# Tuning a nanobody against a hydrogenase maturation protease

The target is the hydrogenase maturation protease of a Saprospiraceae bacterium.

Target sequence: MSDILLIGIGNISRGDDGIGWLFADEMELYFGQSVTVQKEFQLVVEDALKITEYDTVIFVDASENKLENGFEFRKVEAPHVIKTEFTSHAQTPENIIFLASDLFQNKNDAYLMEISGQDWELGEDLSEYGRQNLHHAMMFLKKWLVENMNLQLSAISESG

Starting nanobody, numbered sequentially along the chain: DVQLVESGGGLVQAGGSLRVSCAASGRFTSSLDMGWFRQAPGKEREFVAAISYDGGSTYYADSVKGRFTISRDSAKNTVYLQMNSLKPEDTAVYYCAAVLFIYPEFLPVPNGWAYWGQGTQVTVSS

This is the structural model for those sequences.
Amino acid sequence: MSDILLIGIGNISRGDDGIGWLFADEMELYFGQSVTVQKEFQLVVEDALKITEYDTVIFVDASENKLENGFEFRKVEAPHVIKTEFTSHAQTPENIIFLASDLFQNKNDAYLMEISGQDWELGEDLSEYGRQNLHHAMMFLKKWLVENMNLQLSAISESG
Amino acid sequence: DVQLVESGGGLVQAGGSLRVSCAASGRFTSSLDMGWFRQAPGKEREFVAAISYDGGSTYYADSVKGRFTISRDSAKNTVYLQMNSLKPEDTAVYYCAAVLFIYPEFLPVPNGWAYWGQGTQVTVSS
Repeated sequence: MSDILLIGIGNISRGDDGIGWLFADEMELYFGQSVTVQKEFQLVVEDALKITEYDTVIFVDASENKLENGFEFRKVEAPHVIKTEFTSHAQTPENIIFLASDLFQNKNDAYLMEISGQDWELGEDLSEYGRQNLHHAMMFLKKWLVENMNLQLSAISESG
Repeated sequence: DVQLVESGGGLVQAGGSLRVSCAASGRFTSSLDMGWFRQAPGKEREFVAAISYDGGSTYYADSVKGRFTISRDSAKNTVYLQMNSLKPEDTAVYYCAAVLFIYPEFLPVPNGWAYWGQGTQVTVSS
């Protein structure tokens, strides 16, 4: 068993940019006994320390790109050349992993789930496209967690 | 942020009909799958019916198939349960529930539903 952190990223108030947070909420519903779930508007340099407390980190974010299957799940590697600024503005998952490795000797595994959306306006609900892609990505990650992390699908937290 | 409010419960004679309603408010409510559970005194909360966010799929417990119909009005963000041919064993508090995605293996499992209403009493007299 390993400690798993899932970070949903985005702006819940802007249509499909809420996908990361909704994904995180669904993950908490099904895996909240086994996966620590957090939601953030954007990644910041302070996150580099937070992730060191976990063996596995999964970042979940919406994508403006029309990904082939509506989503992409990949391992996050530190970049060979970093141009990052040590500021409070938004950071990429790759930069966070680099900072965690460079500053804290972090060696955990990190992954990025990107989910295609299409509607980004304030006050919009999920688009049909974004909702379907979110669903397919969730089914994939549920299976991946069972097969690769030895997690059991719980009958959603008994305490809940 | 998501709130579910049931209405329409009451007392009805066996063989009669009743319609209960669930109004949803809050963010992303038009994207939620919704359903009904019921709980009789001394019993566990049991699944009754569910409907997908777009109305395209419906599901029913075997005990209510052919007697109950679930529907939704997307413009009012409201889900209805039309209950016909009511029996005394249908007496229960009826709870509205919602979740972003219905998964078949969790459909009858109350903990698979993220949001809940406060319930409305339905009493079927013999």

Every structure and binding outcome here comes from computational prediction rather than measurement.

## CDR3 and the target's helices

Q: Say we engineer Thr29Ala/Tyr103Phe into the binder. Gain, loss, or no real change in predicted binding?

A: Gain, and this mutant becomes the reference, the design that further changes build on. In CDR3, Tyr103 rests against the target's Tyr30 and His135, while Phe103 keeps Tyr30 and trades His135 for Met138, Met139 and Lys142, a largely greasy patch. In CDR1, Ala29 gives up a faint contact with target Asp125. Either change could be responsible.

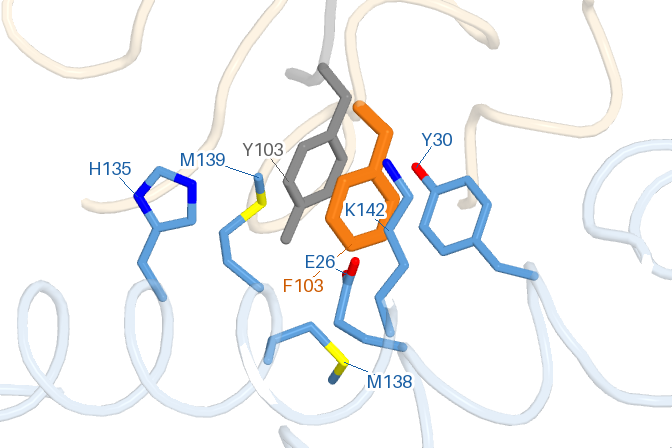
Tyr103Phe near target Tyr30, His135 and Met138, with the old side chain gray, the new one orange and target residues blue. These views use one predicted model apiece and draw its polar contacts as dashes; the text counts only contacts that most of the models share.

Q: Gly56Asp/Val99Gly: keep or toss, binding-wise?

A: Toss; predicted binding worsens sharply. Position 56 in CDR2 has no lasting target contact either way, and Gly99 in CDR3 loses only light brushes with target Glu26, Leu29 and Tyr30. The harm may be indirect, perhaps through a floppier loop: the binder's Tyr53 and Leu100 lose hydrogen bonds to target Glu128 and Glu26, respectively.

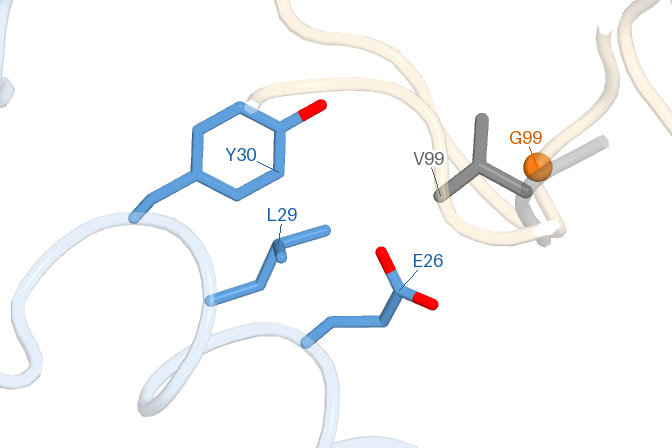
Val99Gly beside target Glu26, Leu29 and Tyr30.

Q: Is it true that Tyr53Trp/Phe101Gly would leave binding unaffected?

A: No, modelled binding drops steeply. Phe101 sits against target Glu26, Leu134, His135 and Met138, whereas glycine only grazes the surface, and the binder shifts position. In CDR2, Trp53 keeps target Arg131 but exchanges Glu128 for Gln132 and His135. Stripping the side chain from 101 is a plausible cause.

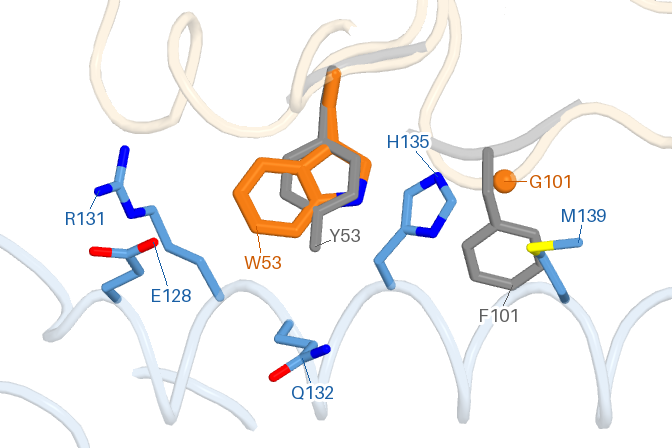
Phe101Gly and Tyr53Trp near target Arg131 and His135, with the old binder laid onto the new pose.

Q: True or false: Phe101Val/Phe106Leu makes the nanobody a weaker binder.

A: False, it is predicted to bind more strongly and becomes the reference. Val101 retains target His135, and its backbone hydrogen-bonds to Glu26. Leu106 keeps target Tyr30 and Leu153 but lets go of Ser154. The binder's Leu100 and Pro104 now reach target Leu22 and Met139, respectively, so smaller hydrophobic side chains may help CDR3 settle.

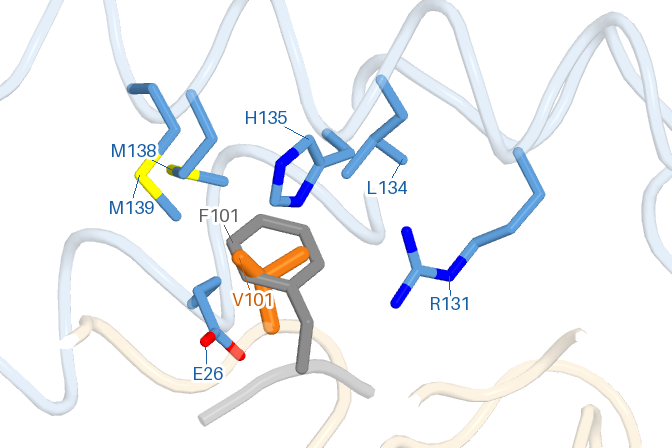
Phe101Val among target Glu26, Leu134, His135 and Met138.

## Around the target's Arg131 and Tyr30

Q: Say we introduce Tyr53Gln/Gly112Asp. Gain, loss, or no real change?

A: A large predicted loss. In the reference, Tyr53 leans on target Arg131, and the backbone of CDR3's Gly112 hydrogen-bonds to target Tyr30. The mutant cannot be placed reliably on the target, so a need for a ring at 53 or for glycine at 112 remains a guess.

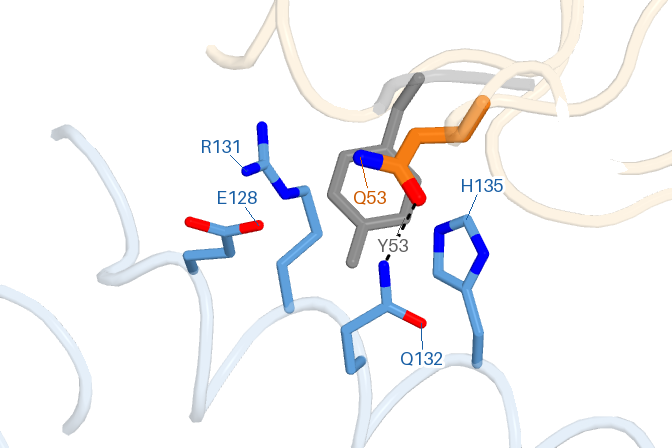
The Tyr53Gln site with target Glu128, Arg131 and Gln132.

Q: Glu105Trp/Trp113Ile: keep or toss?

A: Toss; computed binding is far worse. Glu105 in CDR3 forms a salt bridge with target Lys142 and touches Leu153, while Trp113 only skims target Ile156. No trustworthy bound structure emerges. Losing the charge pair could matter, as could disturbing the loop's own packing.

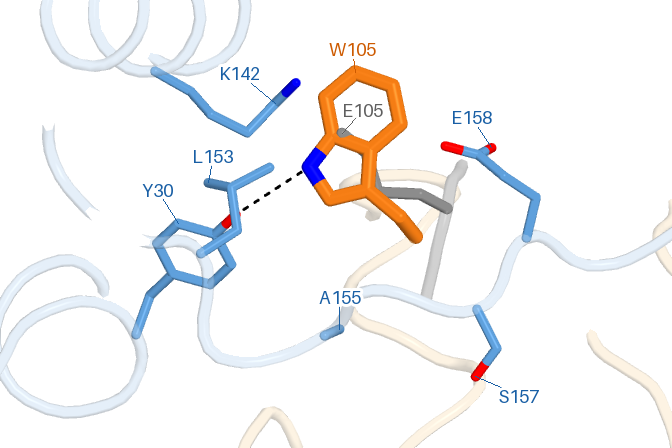
The Glu105Trp site with target Lys142 and Leu153.

Q: Is it true that Ser31Asn/Leu106Arg would leave binding as it is?

A: No, predicted binding falls a long way. Ser31 in CDR1 holds target Arg131 through packing and a backbone hydrogen bond, and Leu106 lies on target Tyr30 and Leu153. The mutant's placement is uncertain, but a charge probably suits that hydrophobic pair poorly.

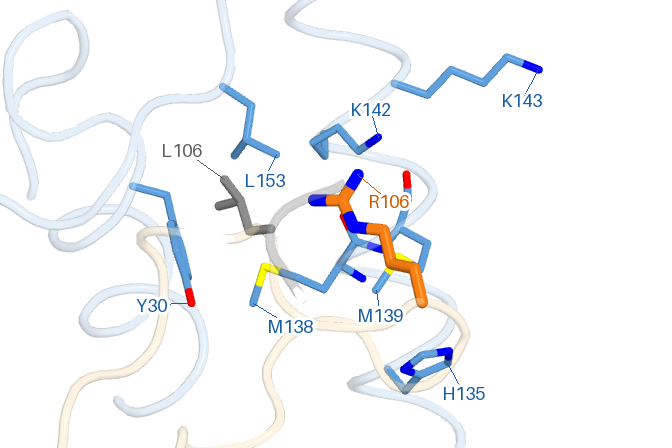
Leu106Arg near target Tyr30, Lys142 and Leu153, with the mutant laid onto the reference pose.

Q: True or false: Ser31Tyr/Val101Met weakens binding.

A: True, it is predicted to be much weaker. Both changes enlarge residues already touching the target, Ser31 at Arg131 and Val101 at Glu26 and His135. Crowding is possible, though position 101 has housed phenylalanine, and there is no dependable pose to check.

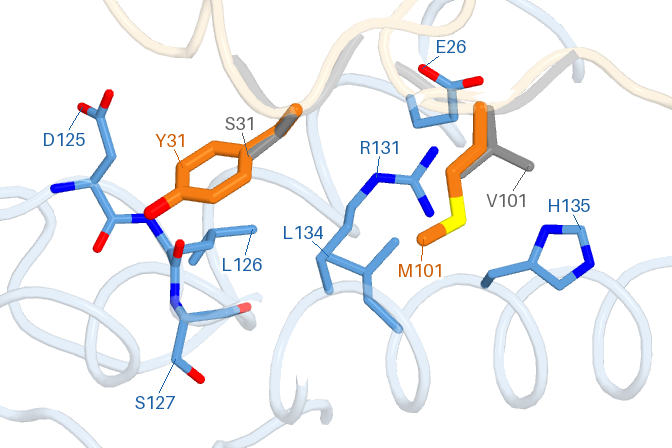
Val101Met and Ser31Tyr near target Glu26, Arg131 and His135, with the mutant laid onto the reference pose.

## The middle of CDR3 and its neighbors

Q: Say we make Arg27Ser/Phe103Tyr. Gain, loss, or no real change?

A: No real change in predicted binding, so the reference stays. Position 27 in CDR1 swaps a glancing contact with target Ile12 for one with Asp125. Tyr103 keeps all of phenylalanine's partners and adds a hydrogen bond to the backbone of target Met138. Either ring seems acceptable here.

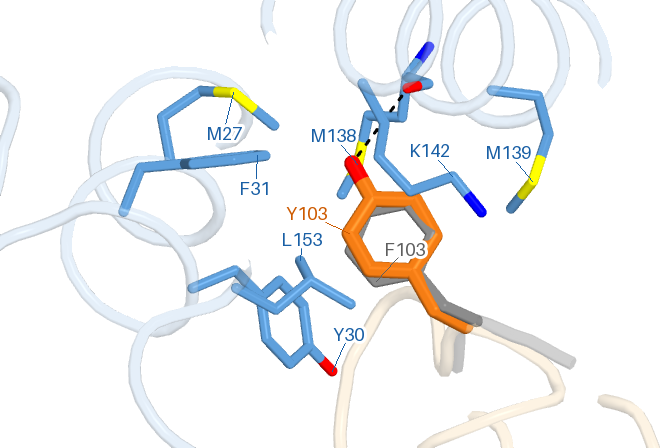
Phe103Tyr among target Tyr30, Met138, Met139 and Lys142.

Q: Ser31Arg/Leu100Tyr: keep or toss, binding-wise?

A: Toss; modelled binding worsens greatly. Arg31 keeps target Arg131 and adds a salt bridge to Glu128 and a hydrogen bond to Leu126's backbone. Tyr100 stays on target Leu22 and picks up Glu26 but loses Leu134. The new polar contacts may not repay the loss of leucine's hydrophobic fit.

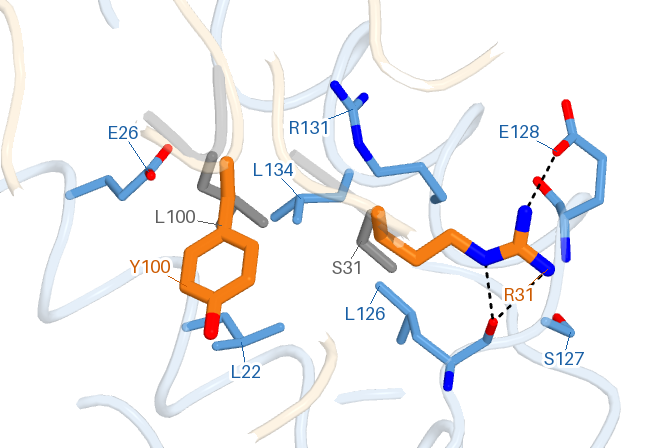
Ser31Arg and Leu100Tyr with target Leu22, Glu128, Arg131 and Leu134.

Q: Is it true that Leu100Val/Gly112Ile would make no difference to binding?

A: No, binding is expected to drop heavily. The mutant has no reliable pose, so explanations are tentative. Valine may be too short to span target Leu22 and Leu134 as Leu100 does, and isoleucine may distort the backbone that Gly112 offers to target Tyr30.

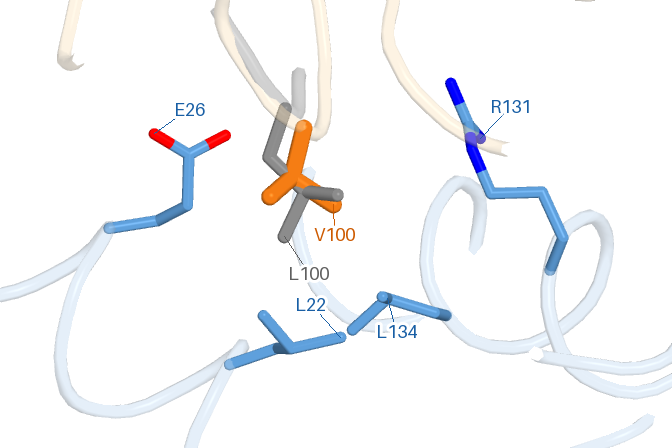
The Leu100Val site with target Leu22, Glu26 and Leu134.

Q: True or false: Phe103Leu/Leu106Val makes a weaker binder.

A: True, predicted binding weakens. Leu103 loses target Met138 while keeping the ring's other partners. Val106 holds on to target Tyr30 and Leu153 and adds Ala155 and Ile156. That suggests the ring's reach at 103 matters more than extra contact with the target's loop.

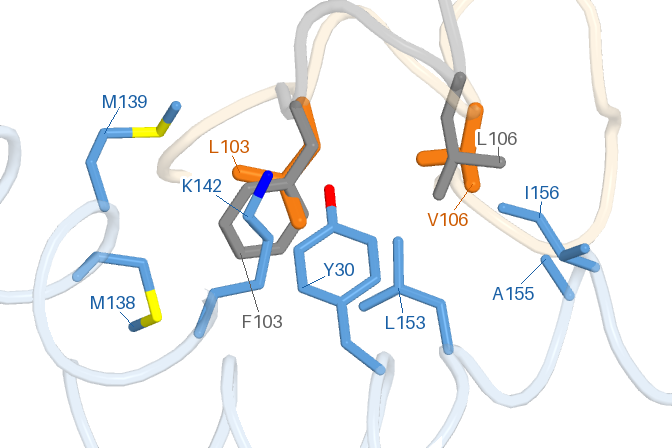
Phe103Leu and Leu106Val with target Tyr30, Met138, Leu153 and Ile156.

Q: Say we engineer in Phe103Leu/Pro104Ile. Gain, loss, or no real change?

A: A large loss in computed binding. Leu103 again misses target Met138, Ile104 gives up proline's contact with target Met139, and the binder's Gly112 loses its hydrogen bond to target Tyr30. Proline's rigidity may help hold CDR3 in shape.

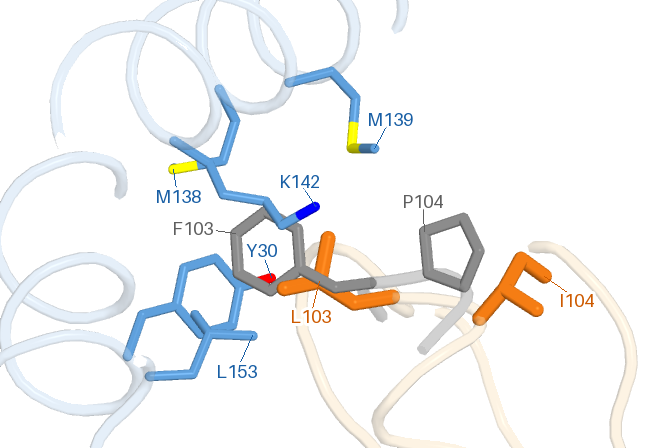
Phe103Leu and Pro104Ile with target Tyr30, Met138 and Met139.

## The CDR1 edge and the aromatic contacts

Q: Phe28Leu/Phe103Trp: keep or toss?

A: Toss; predicted binding is much poorer. Phe28 touches target Ile12, Leu22, Asp125 and Leu126, of which Leu28 keeps only Leu22. Trp103 loses target Met138, and the binder's Pro104 comes away from target Met139. The larger ring may fit badly, though the two changes cannot be separated.

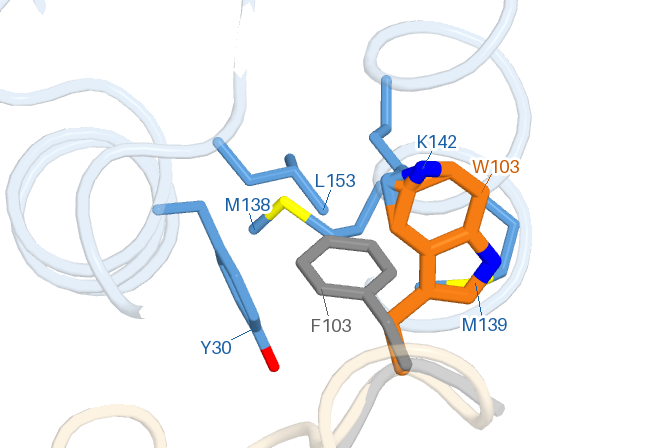
Phe103Trp among target Tyr30, Met138, Met139 and Leu153.

Q: Is it true that Phe28Val/Tyr53Trp would leave binding unaffected?

A: No, predicted binding rises, and this is the new reference. Val28 also keeps only target Leu22, so phenylalanine's wider contacts appear dispensable here. Where Tyr53 meets just Arg131 on the target, Trp53 covers Glu128, Arg131 and Gln132. The binder's Asp54 also no longer sits close to the like charge of target Glu128. Broader packing and less repulsion may both help.

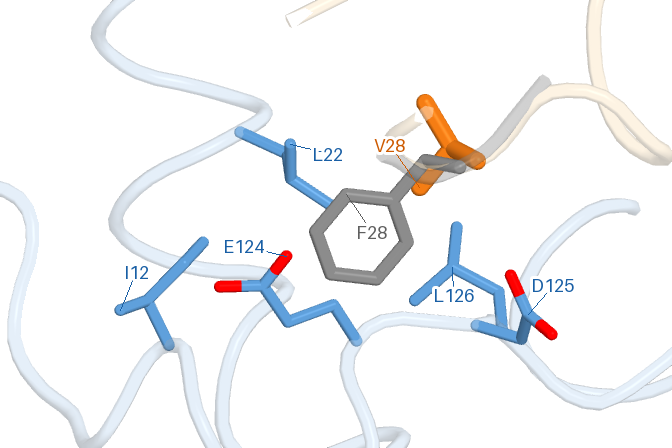
Phe28Val with target Ile12, Leu22, Asp125 and Leu126.

## The CDR3 leucines and the salt bridges

Q: True or false: Leu100Tyr/Glu105Asp weakens the binder's hold.

A: True, it becomes far weaker in the prediction. Tyr100 again loses target Leu134, and it meets Glu26 through a backbone hydrogen bond in place of packing. Asp105 preserves the salt bridge to target Lys142 but no longer reaches Leu153. Lost hydrophobic contact is a likely cost at both sites.

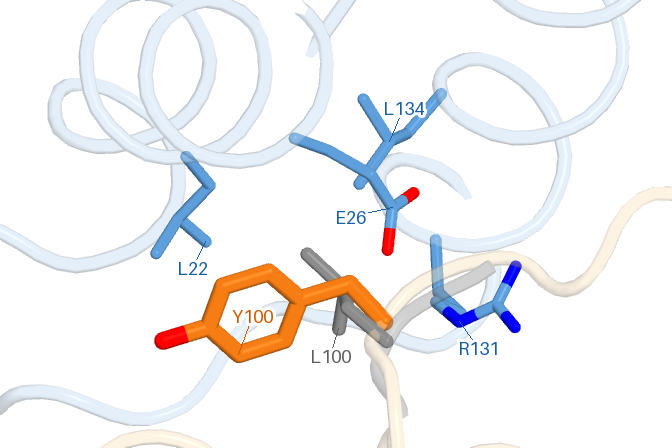
Leu100Tyr with target Leu22, Glu26, Arg131 and Leu134.

Q: Say we build Asp33Asn/Leu106Tyr. Gain, loss, or no real change?

A: A large predicted loss. Neutral Asn33 in CDR1 cannot form aspartate's salt bridge with target Arg131 and hardly meets it. Tyr106 keeps leucine's contacts, adding target Ile156 and hydrogen bonds to the backbones of Ser154 and Ala155, while the binder's Phe103 loses target Leu153. The missing charge pair may outweigh those additions.

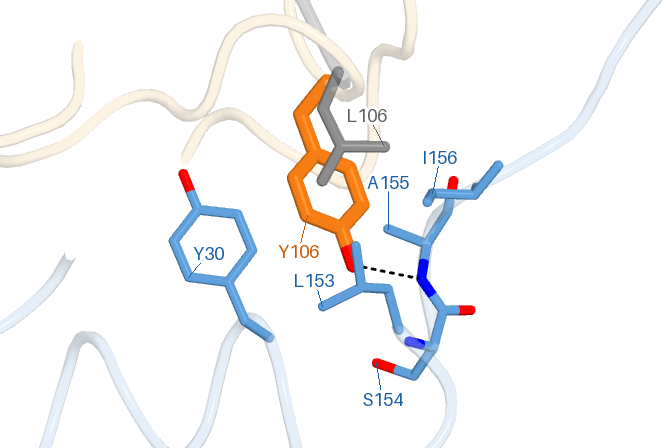
Leu106Tyr with target Tyr30, Leu153, Ser154 and Ala155.

Q: Leu100Ala/Leu106Ile: keep or toss, binding-wise?

A: Toss; modelled binding worsens sharply. Ala100 still touches target Leu22 and Glu26 but falls short of Leu134. Ile106 keeps target Tyr30 and loses Leu153 and Ala155. Length and branching seem to matter as well as hydrophobicity.

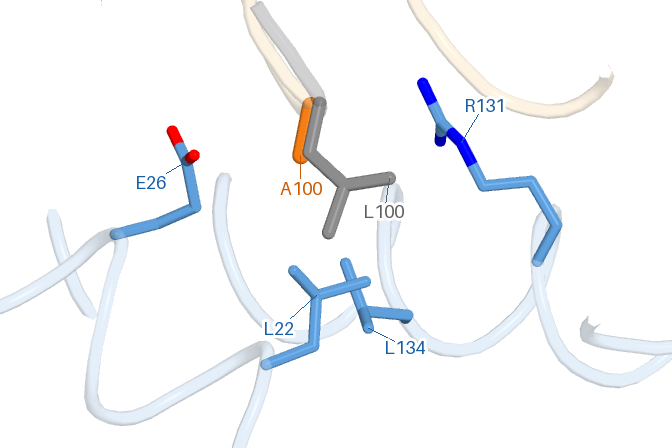
Leu100Ala with target Leu22, Glu26, Arg131 and Leu134.

## The whole interface

The best design carries Phe28Val/Thr29Ala/Tyr53Trp/Phe101Val/Tyr103Phe/Phe106Leu. It is predicted to bind far better than the starting nanobody, with a confidently modelled interface.

Final sequence: DVQLVESGGGLVQAGGSLRVSCAASGRVASSLDMGWFRQAPGKEREFVAAISWDGGSTYYADSVKGRFTISRDSAKNTVYLQMNSLKPEDTAVYYCAAVLVIFPELLPVPNGWAYWGQGTQVTVSS

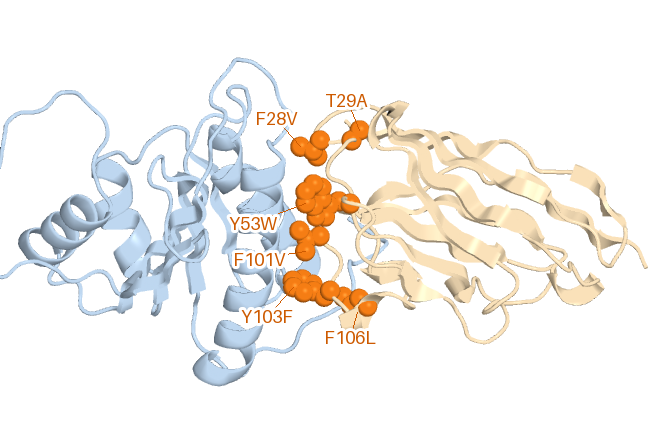
The final complex, with the target pale blue, the binder pale orange and side chains that differ from the start as orange spheres.

What does this target want? Because the changes come in pairs, lessons about single positions are inferences. The predictions favor a closely fitted hydrophobic CDR3: leucine at 100 spanning target Leu22 and Leu134, a compact valine at 101, phenylalanine or tyrosine at 103 reaching target Met138, and leucine at 106 on target Tyr30 and Leu153. Pro104 and Gly112 probably support the loop's shape.

Around target Arg131, they favor a small serine at binder position 31, a negative charge at 33 and a broad aromatic ring at 53. The binder's Glu105 supplies another salt bridge, to target Lys142, while position 28 can make do with valine.

The predictions disfavor glycine at 99 or 101, replacing Leu100, leucine or tryptophan at 103, arginine or beta-branched residues at 106, and removing either salt bridge. Extra hydrogen bonds elsewhere do not appear to make up for those losses.